# A helical minibinder against a pentatricopeptide repeat protein

The starting design is a 68-residue minibinder that lays two helices against a mostly helical, largely hydrophobic surface of a pentatricopeptide repeat-containing protein from Pentapetalae.

Target sequence: MVVARELFDKMPNRDTMSWNAMLNGYAANGDVELFEKLFNEMPESNVYSWNGLIGGYVKNGLFSDALESFKRMLVEGHVVPNDFTLVAVLSACTRLGALDMELF

Starting design: MSRREARRRLYEARERLRRAVERAERILREIFEENGLDERELESLERRIRRIAEPVLERLRELEEALR

In silico complex, binder last:
């Protein structure tokens, strides 16, 4: 990811595809702090950006953070959730329910 | 795996998804109420969540019944 980040930073214009590629790469690597930082660097947030953030949290088992990000999307974003957003939210809610059933 | 154990796992999966839908709806309602957001949008999102979940719930119910 270090080499990919360096190439990304040197791009004169970074389109949605480039931002999504980096978000997906960090999320797949489990680089949670890095994908959070990348999301906050995006000039504008669109439905793909929010889906990347929420989905990235779900992939990394951070279900409460995924739901908090969904709240932010609704309150702070000027973006309507799509079906992929809602699937991610349901996944987080399902996984939180499973953790609750494994009560200590 | 026995039929009884398989049925039990299907029931648990179905109940887990049903509770997740309820949690998502509660979260949405709390967000919309606390932030003064449009009730029509809330209802639309609630319907879309159920539209996503209903085919899965129905399929799990059918499989559970088939193992009775």
């Amino acid at each position: 990811m270090v080499v990919a980040r360096e190439l990304f930073d040197k791009m004169p214009n970074r389109d949605t595809m480039s931002w999504n590629a980096m978000l997906n790469g960090y999320a797949a690597n489990g680089d949670v702090e890095l994908f959070e930082k990348l999301f906050n660097e995006m000039p504008e947030s669109n439905v793909y950006s929010w889906n990347g953030l929420i989905g990235g949290y779900v992939k990394n088992g951070l279900f409460s953070d995924a739901l908090e990000s969904f709240k932010r999307m609704l309150v702070e974003g000027h973006v309507v959730p799509n079906d992929f957003t809602l699937v991610a939210v349901l996944s987080a809610c399902t996984r939180l329910g499973a953790l609750d059933m494994e009560l200590f | 795996m026995s039929r009884r154990e398989a049925r039990r796992r299907l029931y648990e999966a179905r109940e887990r998804l049903r509770r997740a839908v309820e949690r998502a709806e509660r979260i949405l309602r709390e967000i919309f109420e606390e932030n003064g957001l449009d009730e029509r949008e809330l209802e639309s999102l609630e319907r879309r969540i159920r539209r996503i979940a209903e085919p899965v719930l129905e399929r799990l119910r059918e499989l559970e019944e088939a193992l009775r």

Binder helix 1 runs from the target's Thr94 and Ala98, past Cys93, to Leu67, Phe70, Leu74 and Val75. Helix 2 covers the target's Pro81, Leu86, Val87 and Leu90. Salt bridges join binder Arg23 to target Asp100, and binder Arg48 and Arg51 to target Asp83.

All structures and effects here are computational predictions, judged at the interface, with nothing measured. Each variant makes substitutions in the binder and is compared with the parent sequence, the best design so far.

## 1. Ala20Phe, Ala24Leu

Ala20 rests on the target's Cys93 and Thr94, while Ala24 grazes Val89, Leu90 and Cys93. The predicted effect is strongly negative, and no reliable complex emerges. The helix probably lies too close to the target for one or both larger side chains.

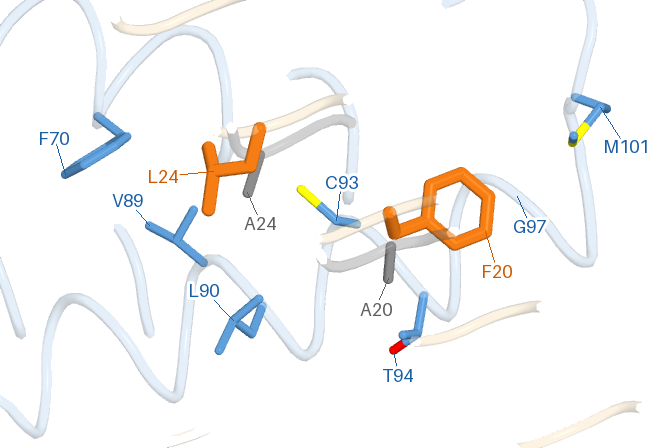
Ala20Phe and Ala24Leu near target Leu90, Cys93 and Thr94, with old side chains gray, new ones orange and target residues blue. Each close-up shows one of several predicted models, with close polar atoms joined by dashes; some don't hold up in repeat predictions, and the text doesn't count them.

## 2. Glu12Arg, Arg16Ile, Arg48Ser

Glu12 has no lasting contact, and Arg16 lies on target Thr94 and Ala98. Arg48 hydrogen-bonds to the backbone of target Pro81, touches Asn82 and Leu86, and pairs with Asp83. This variant scores above the parent sequence and replaces it.

Ile16 keeps the same partners, Arg12 brushes target Met101, and Ser48 only skims Leu86. Binder Arg23 trades its salt bridge for contact with target Leu96. Isoleucine may suit the mostly nonpolar patch better than arginine, though no substitution is tested alone.

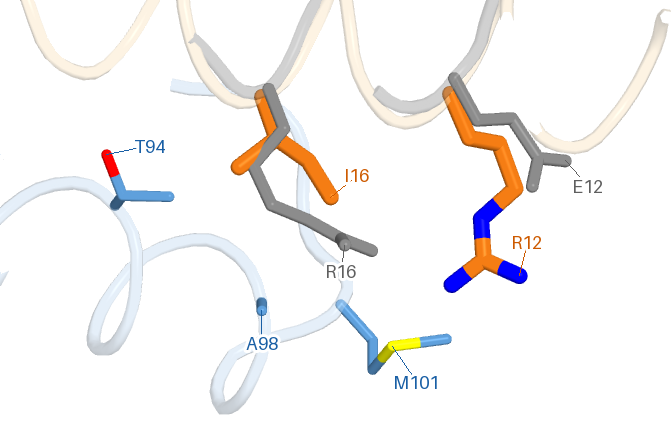
Arg16Ile and Glu12Arg with target Thr94, Ala98 and Met101.

## 3. Ala20His, Ile31Leu, Glu34Gln

Ala20 sits on target Cys93 and Thr94, Ile31 meets Lys71 and Leu74, and Glu34 just reaches Lys71. By the model, the variant is far less likely to bind, and its placement is uncertain. Crowding at position 20 is again a plausible cause.

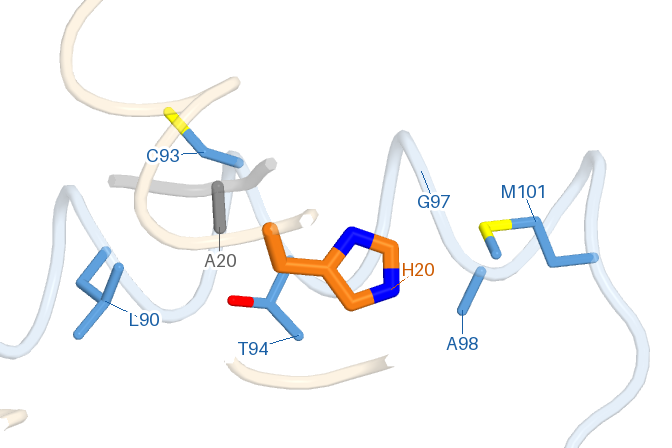
Ala20His with target Cys93, Thr94 and Gly97.

## 4. Arg23Met, Ile31Trp

Arg23 lies along target Cys93 and Leu96, and Ile31 against Lys71 and Leu74. The pair scores far below the parent sequence, without a dependable pose. Tryptophan may be too bulky here, and losing the arginine may also contribute.

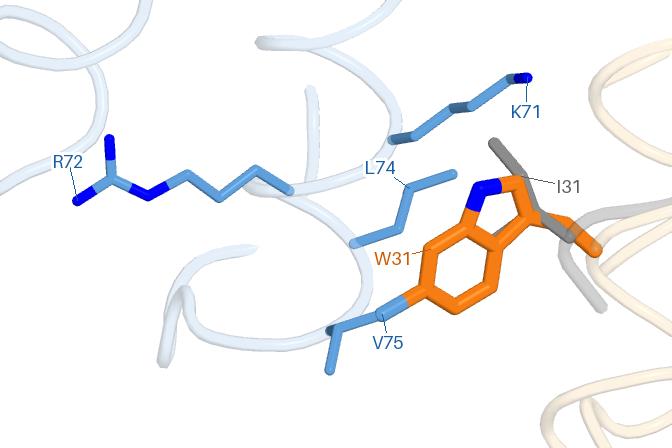
Ile31Trp with target Lys71, Leu74 and Val75.

## 5. Val21Trp, Phe32Val, Leu45Phe

Val21 and Phe32 lightly touch target Leu90 and Leu74, respectively, and Leu45 nestles against Pro81 and Leu86. The predicted effect is heavily negative. The model cannot place the binder confidently, perhaps because the new rings disturb the interface or the packing between its helices.

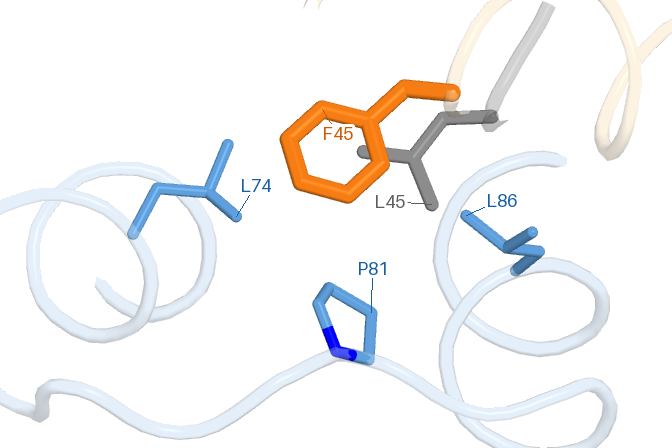
Leu45Phe with target Leu74, Pro81 and Leu86.

## 6. Arg23Met, Ile31Ser

Arg23 contacts target Cys93 and Leu96, and Ile31 contacts Lys71 and Leu74. This variant scores far below the parent sequence.

Met23 keeps only Cys93, and Ser31 hardly reaches its partners. Binder Ile27 and Leu28 gain contacts nearby, but Leu45 loses target Leu86. Serine probably leaves a hydrophobic site underfilled. Since a pose survives here, the loss of one in variant 4 points to Trp31.

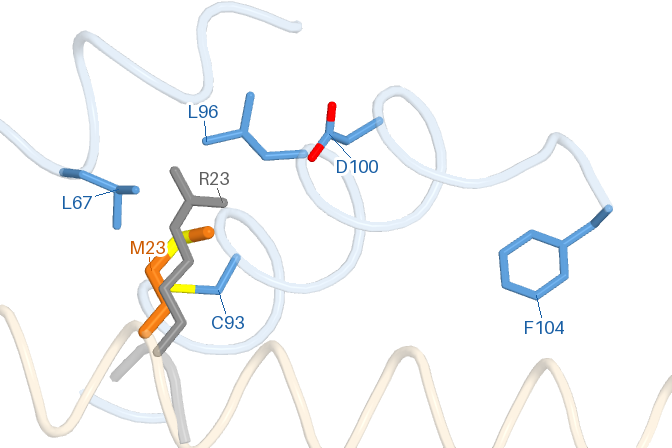
Arg23Met with target Cys93, Leu96 and Asp100.

## 7. Ile27Leu, Leu28Val

Ile27 touches target Leu67, and Leu28 touches Phe70. The predicted effect is neutral, so the parent sequence stays. Both contacts persist, Leu27 also reaches Phe70, and binder Arg23 regains its bridge to target Asp100. This patch seems to accept modest changes of aliphatic shape.

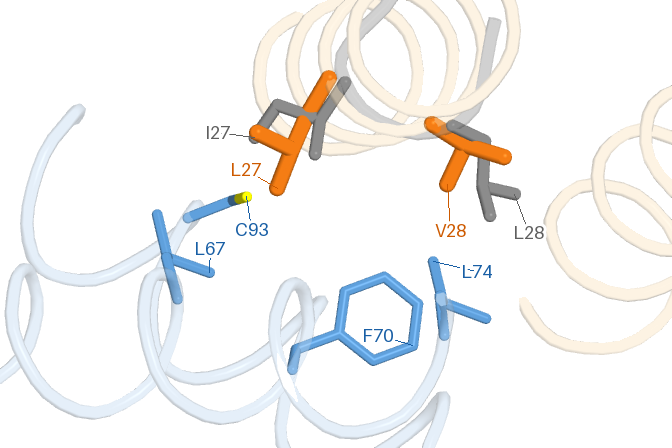
Ile27Leu and Leu28Val with target Leu67 and Phe70.

## 8. Arg19Asn, Ala20Glu, Asn35Lys, Glu41Ala

Arg19 has no regular partner, Ala20 faces target Cys93 and Thr94, Asn35 rests on Val75, and Glu41 grazes Val80. The model finds this variant much less likely to bind and gives no trustworthy pose. Glutamate would bring both bulk and charge into the apparently tight space at position 20.

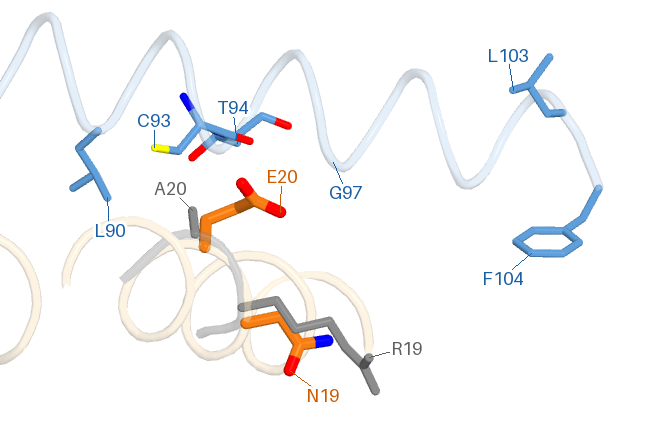
Ala20Glu and Arg19Asn near target Cys93, Thr94 and Gly97.

## 9. Arg19Val, Ala20Met, Ile49Trp, Ile52Leu

Arg19 makes no stable contact, and Ala20 meets target Cys93 and Thr94. Ile49 covers target Leu86 and Leu90, which Ile52 also touches along with Asp83 and Val87. The predicted effect is sharply negative, with no settled placement. Every enlargement of Ala20 has accompanied this result, although Trp49 could also obstruct the fit.

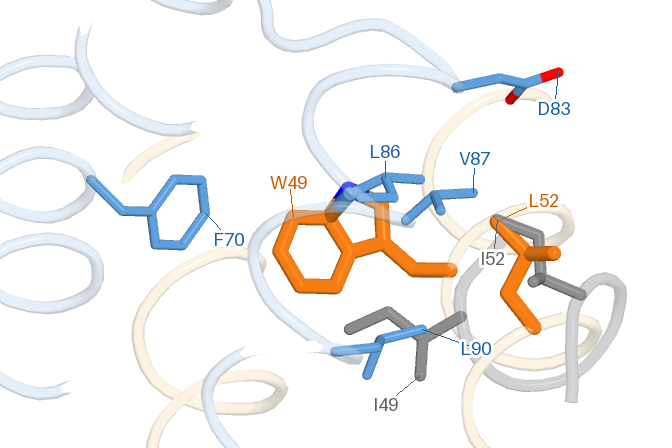
Ile52Leu and Ile49Trp with target Leu86, Val87 and Leu90.

## 10. Leu28Ile, Glu30Asp, Glu39Arg, Arg68Ala

Leu28 sits against target Phe70, while the other three have no consistent target contact. The variant is more likely to bind, by the model, and becomes the parent sequence.

Ile28 stays on Phe70, which binder Ile31 now reaches too. The other new residues remain off the interface. Closer packing around the ring may help, but indirect effects cannot be excluded.

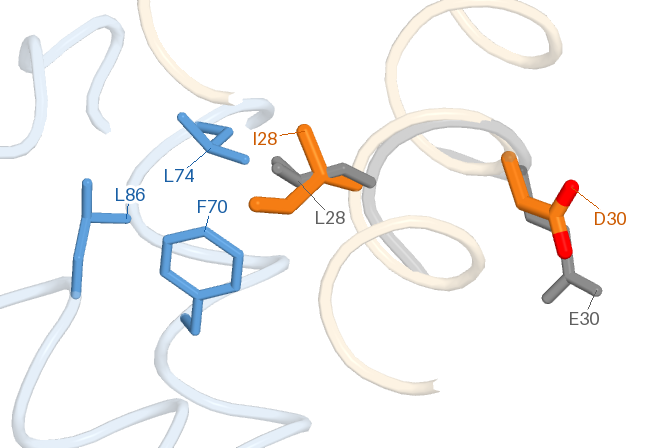
Leu28Ile and Glu30Asp, shown with target Phe70 and Leu74.

## 11. Arg23Ile, Glu41Thr, Ile52Glu

Arg23 lies on target Cys93 and Leu96, Glu41 skims Val80 and Pro81, and Ile52 spans Asp83, Leu86, Val87 and Leu90. The result scores far below the parent sequence.

Ile23 retains only Cys93, which binder Ala24 now also packs against, and Thr41 loses contact. Glu52 gives up the hydrophobic packing and puts a negative charge beside target Asp83, probably causing repulsion.

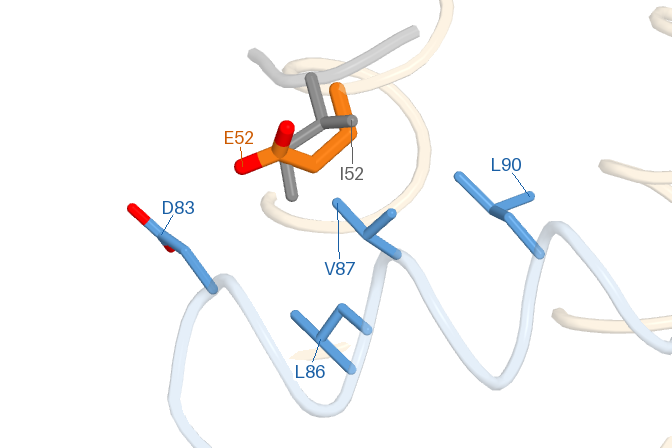
Ile52Glu with target Asp83, Leu86, Val87 and Leu90.

## 12. Glu41Asp, Arg51Glu, Ile52Leu

Glu41 brushes target Val80 and Pro81, Arg51 pairs with Asp83, and Ile52 covers Asp83, Leu86, Val87 and Leu90. The predicted effect is negative.

Asp41 and Glu51 make no lasting contact, Leu52 misses Val87 and Leu90, and binder Ile16 slips off target Ala98. The broken salt bridge and reduced packing are both likely costs.

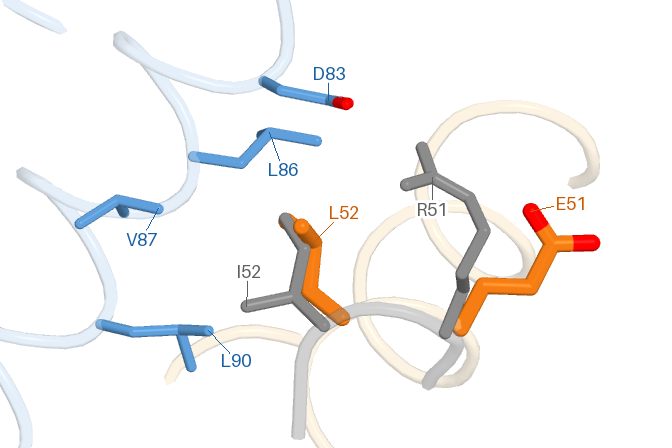
Ile52Leu and Arg51Glu with target Asp83, Val87 and Leu90.

## 13. Ile16Met, Ala24Arg, Ile31Leu, Leu45His

Ile16 touches target Thr94, Ala98 and Met101, and Ala24 grazes Val89, Leu90 and Cys93. Ile31 meets target Phe70, Lys71 and Leu74, and Leu45 meets Pro81 and Leu86. By the model, binding is far less likely, and no clear pose forms. Arg24 and His45 put polar groups against nonpolar surface, which may be the reason.

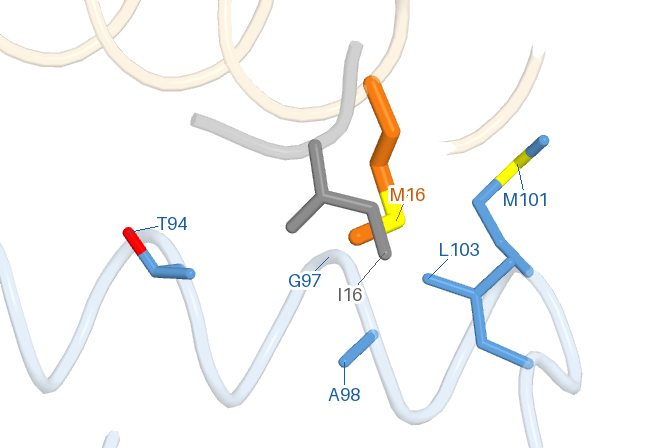
Ile16Met with target Thr94, Ala98 and Met101.

## 14. Glu41Pro, Ser48Glu

Glu41 is in slight contact with target Val80 and Pro81, as Ser48 is with Leu86. The variant scores below the parent sequence.

Glu48 packs on Leu86 but approaches the like-charged Asp83, which binder Ile52 no longer touches. Pro41 has no steady partner. Repulsion may outweigh the added packing, and proline could also strain the helix.

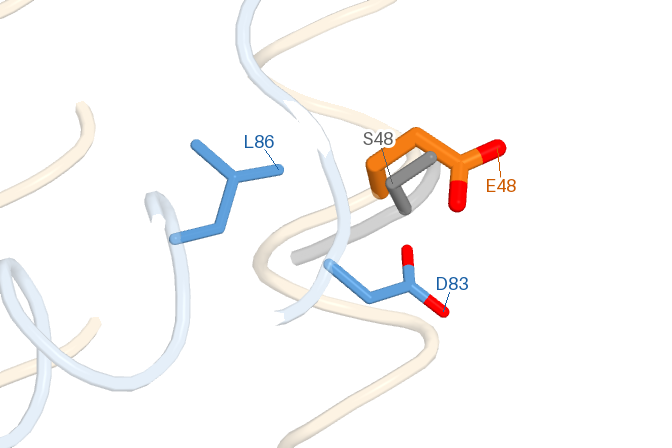
Ser48Glu with target Asp83 and Leu86.

## 15. Arg12Ile, Ile52Val

Arg12 just reaches target Met101, while Ile52 lies across Asp83, Leu86, Val87 and Leu90. The predicted effect is negative. Ile12 loses contact and Val52 keeps only Leu90, suggesting that valine is too short to cover this patch.

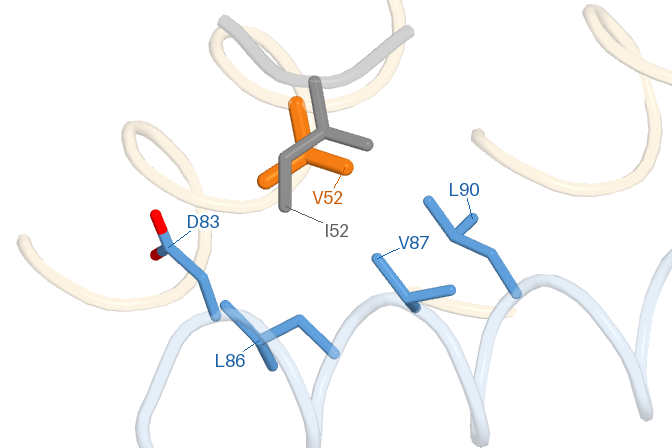
Ile52Val with target Asp83, Leu86, Val87 and Leu90.

## 16. Glu41Ile, Ile49Val

Glu41 grazes target Val80 and Pro81, and Ile49 rests on Leu86 and Leu90. This variant scores above the parent sequence and is carried forward.

Ile41 packs on Val80, while Val49 keeps Leu86 but lets go of Leu90. A nonpolar partner for Val80 is the likelier source of the gain, though the two substitutions are not separated.

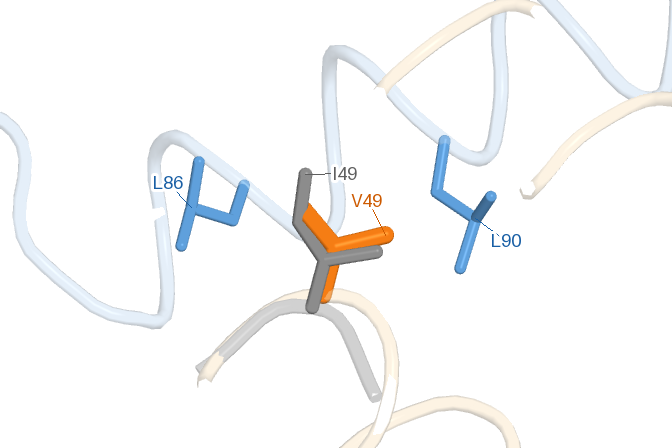
Ile49Val with target Leu86 and Leu90.

## The best design and what the target wants

Variant 16, which includes the substitutions of variants 2 and 10, is the best overall. It scores far above the starting design and has a confidently predicted interface.

Final design: MSRREARRRLYRAREILRRAVERAERIIRDIFEENGLDRRILESLERSVRRIAEPVLERLRELEEALA

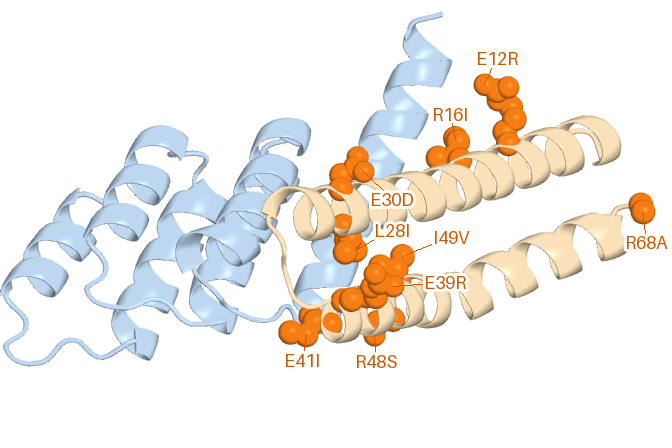
The final complex, with the target pale blue, the binder pale orange and side chains that differ from the start as orange spheres.

The predictions favor a close fit of mostly aliphatic side chains, though the evidence comes from combined substitutions. On binder helix 1, they favor Ile16 against target Thr94, Ala98 and Met101, small alanines at 20 and 24 near Cys93, and Arg23 along Cys93 and Leu96. Medium hydrophobic residues suit positions 27 and 28, with Ile31 against target Phe70, Lys71 and Leu74. Binder Leu17, Phe32 and Asn35 add contacts with target Leu90, Leu74 and Val75, respectively.

On helix 2, the predictions favor Ile41 on target Val80, Leu45 on Pro81 and Leu86, Val49 on Leu86, and Ile52 across Asp83, Leu86 and Val87. Binder Arg51 supplies the salt bridge to Asp83, while the one from position 48 appears dispensable.

The model argues against enlarging binder positions 20 and 24, adding aromatic bulk at 31, 45 or 49, shortening Ile31 or Ile52, and placing acidic side chains near the target's Asp83.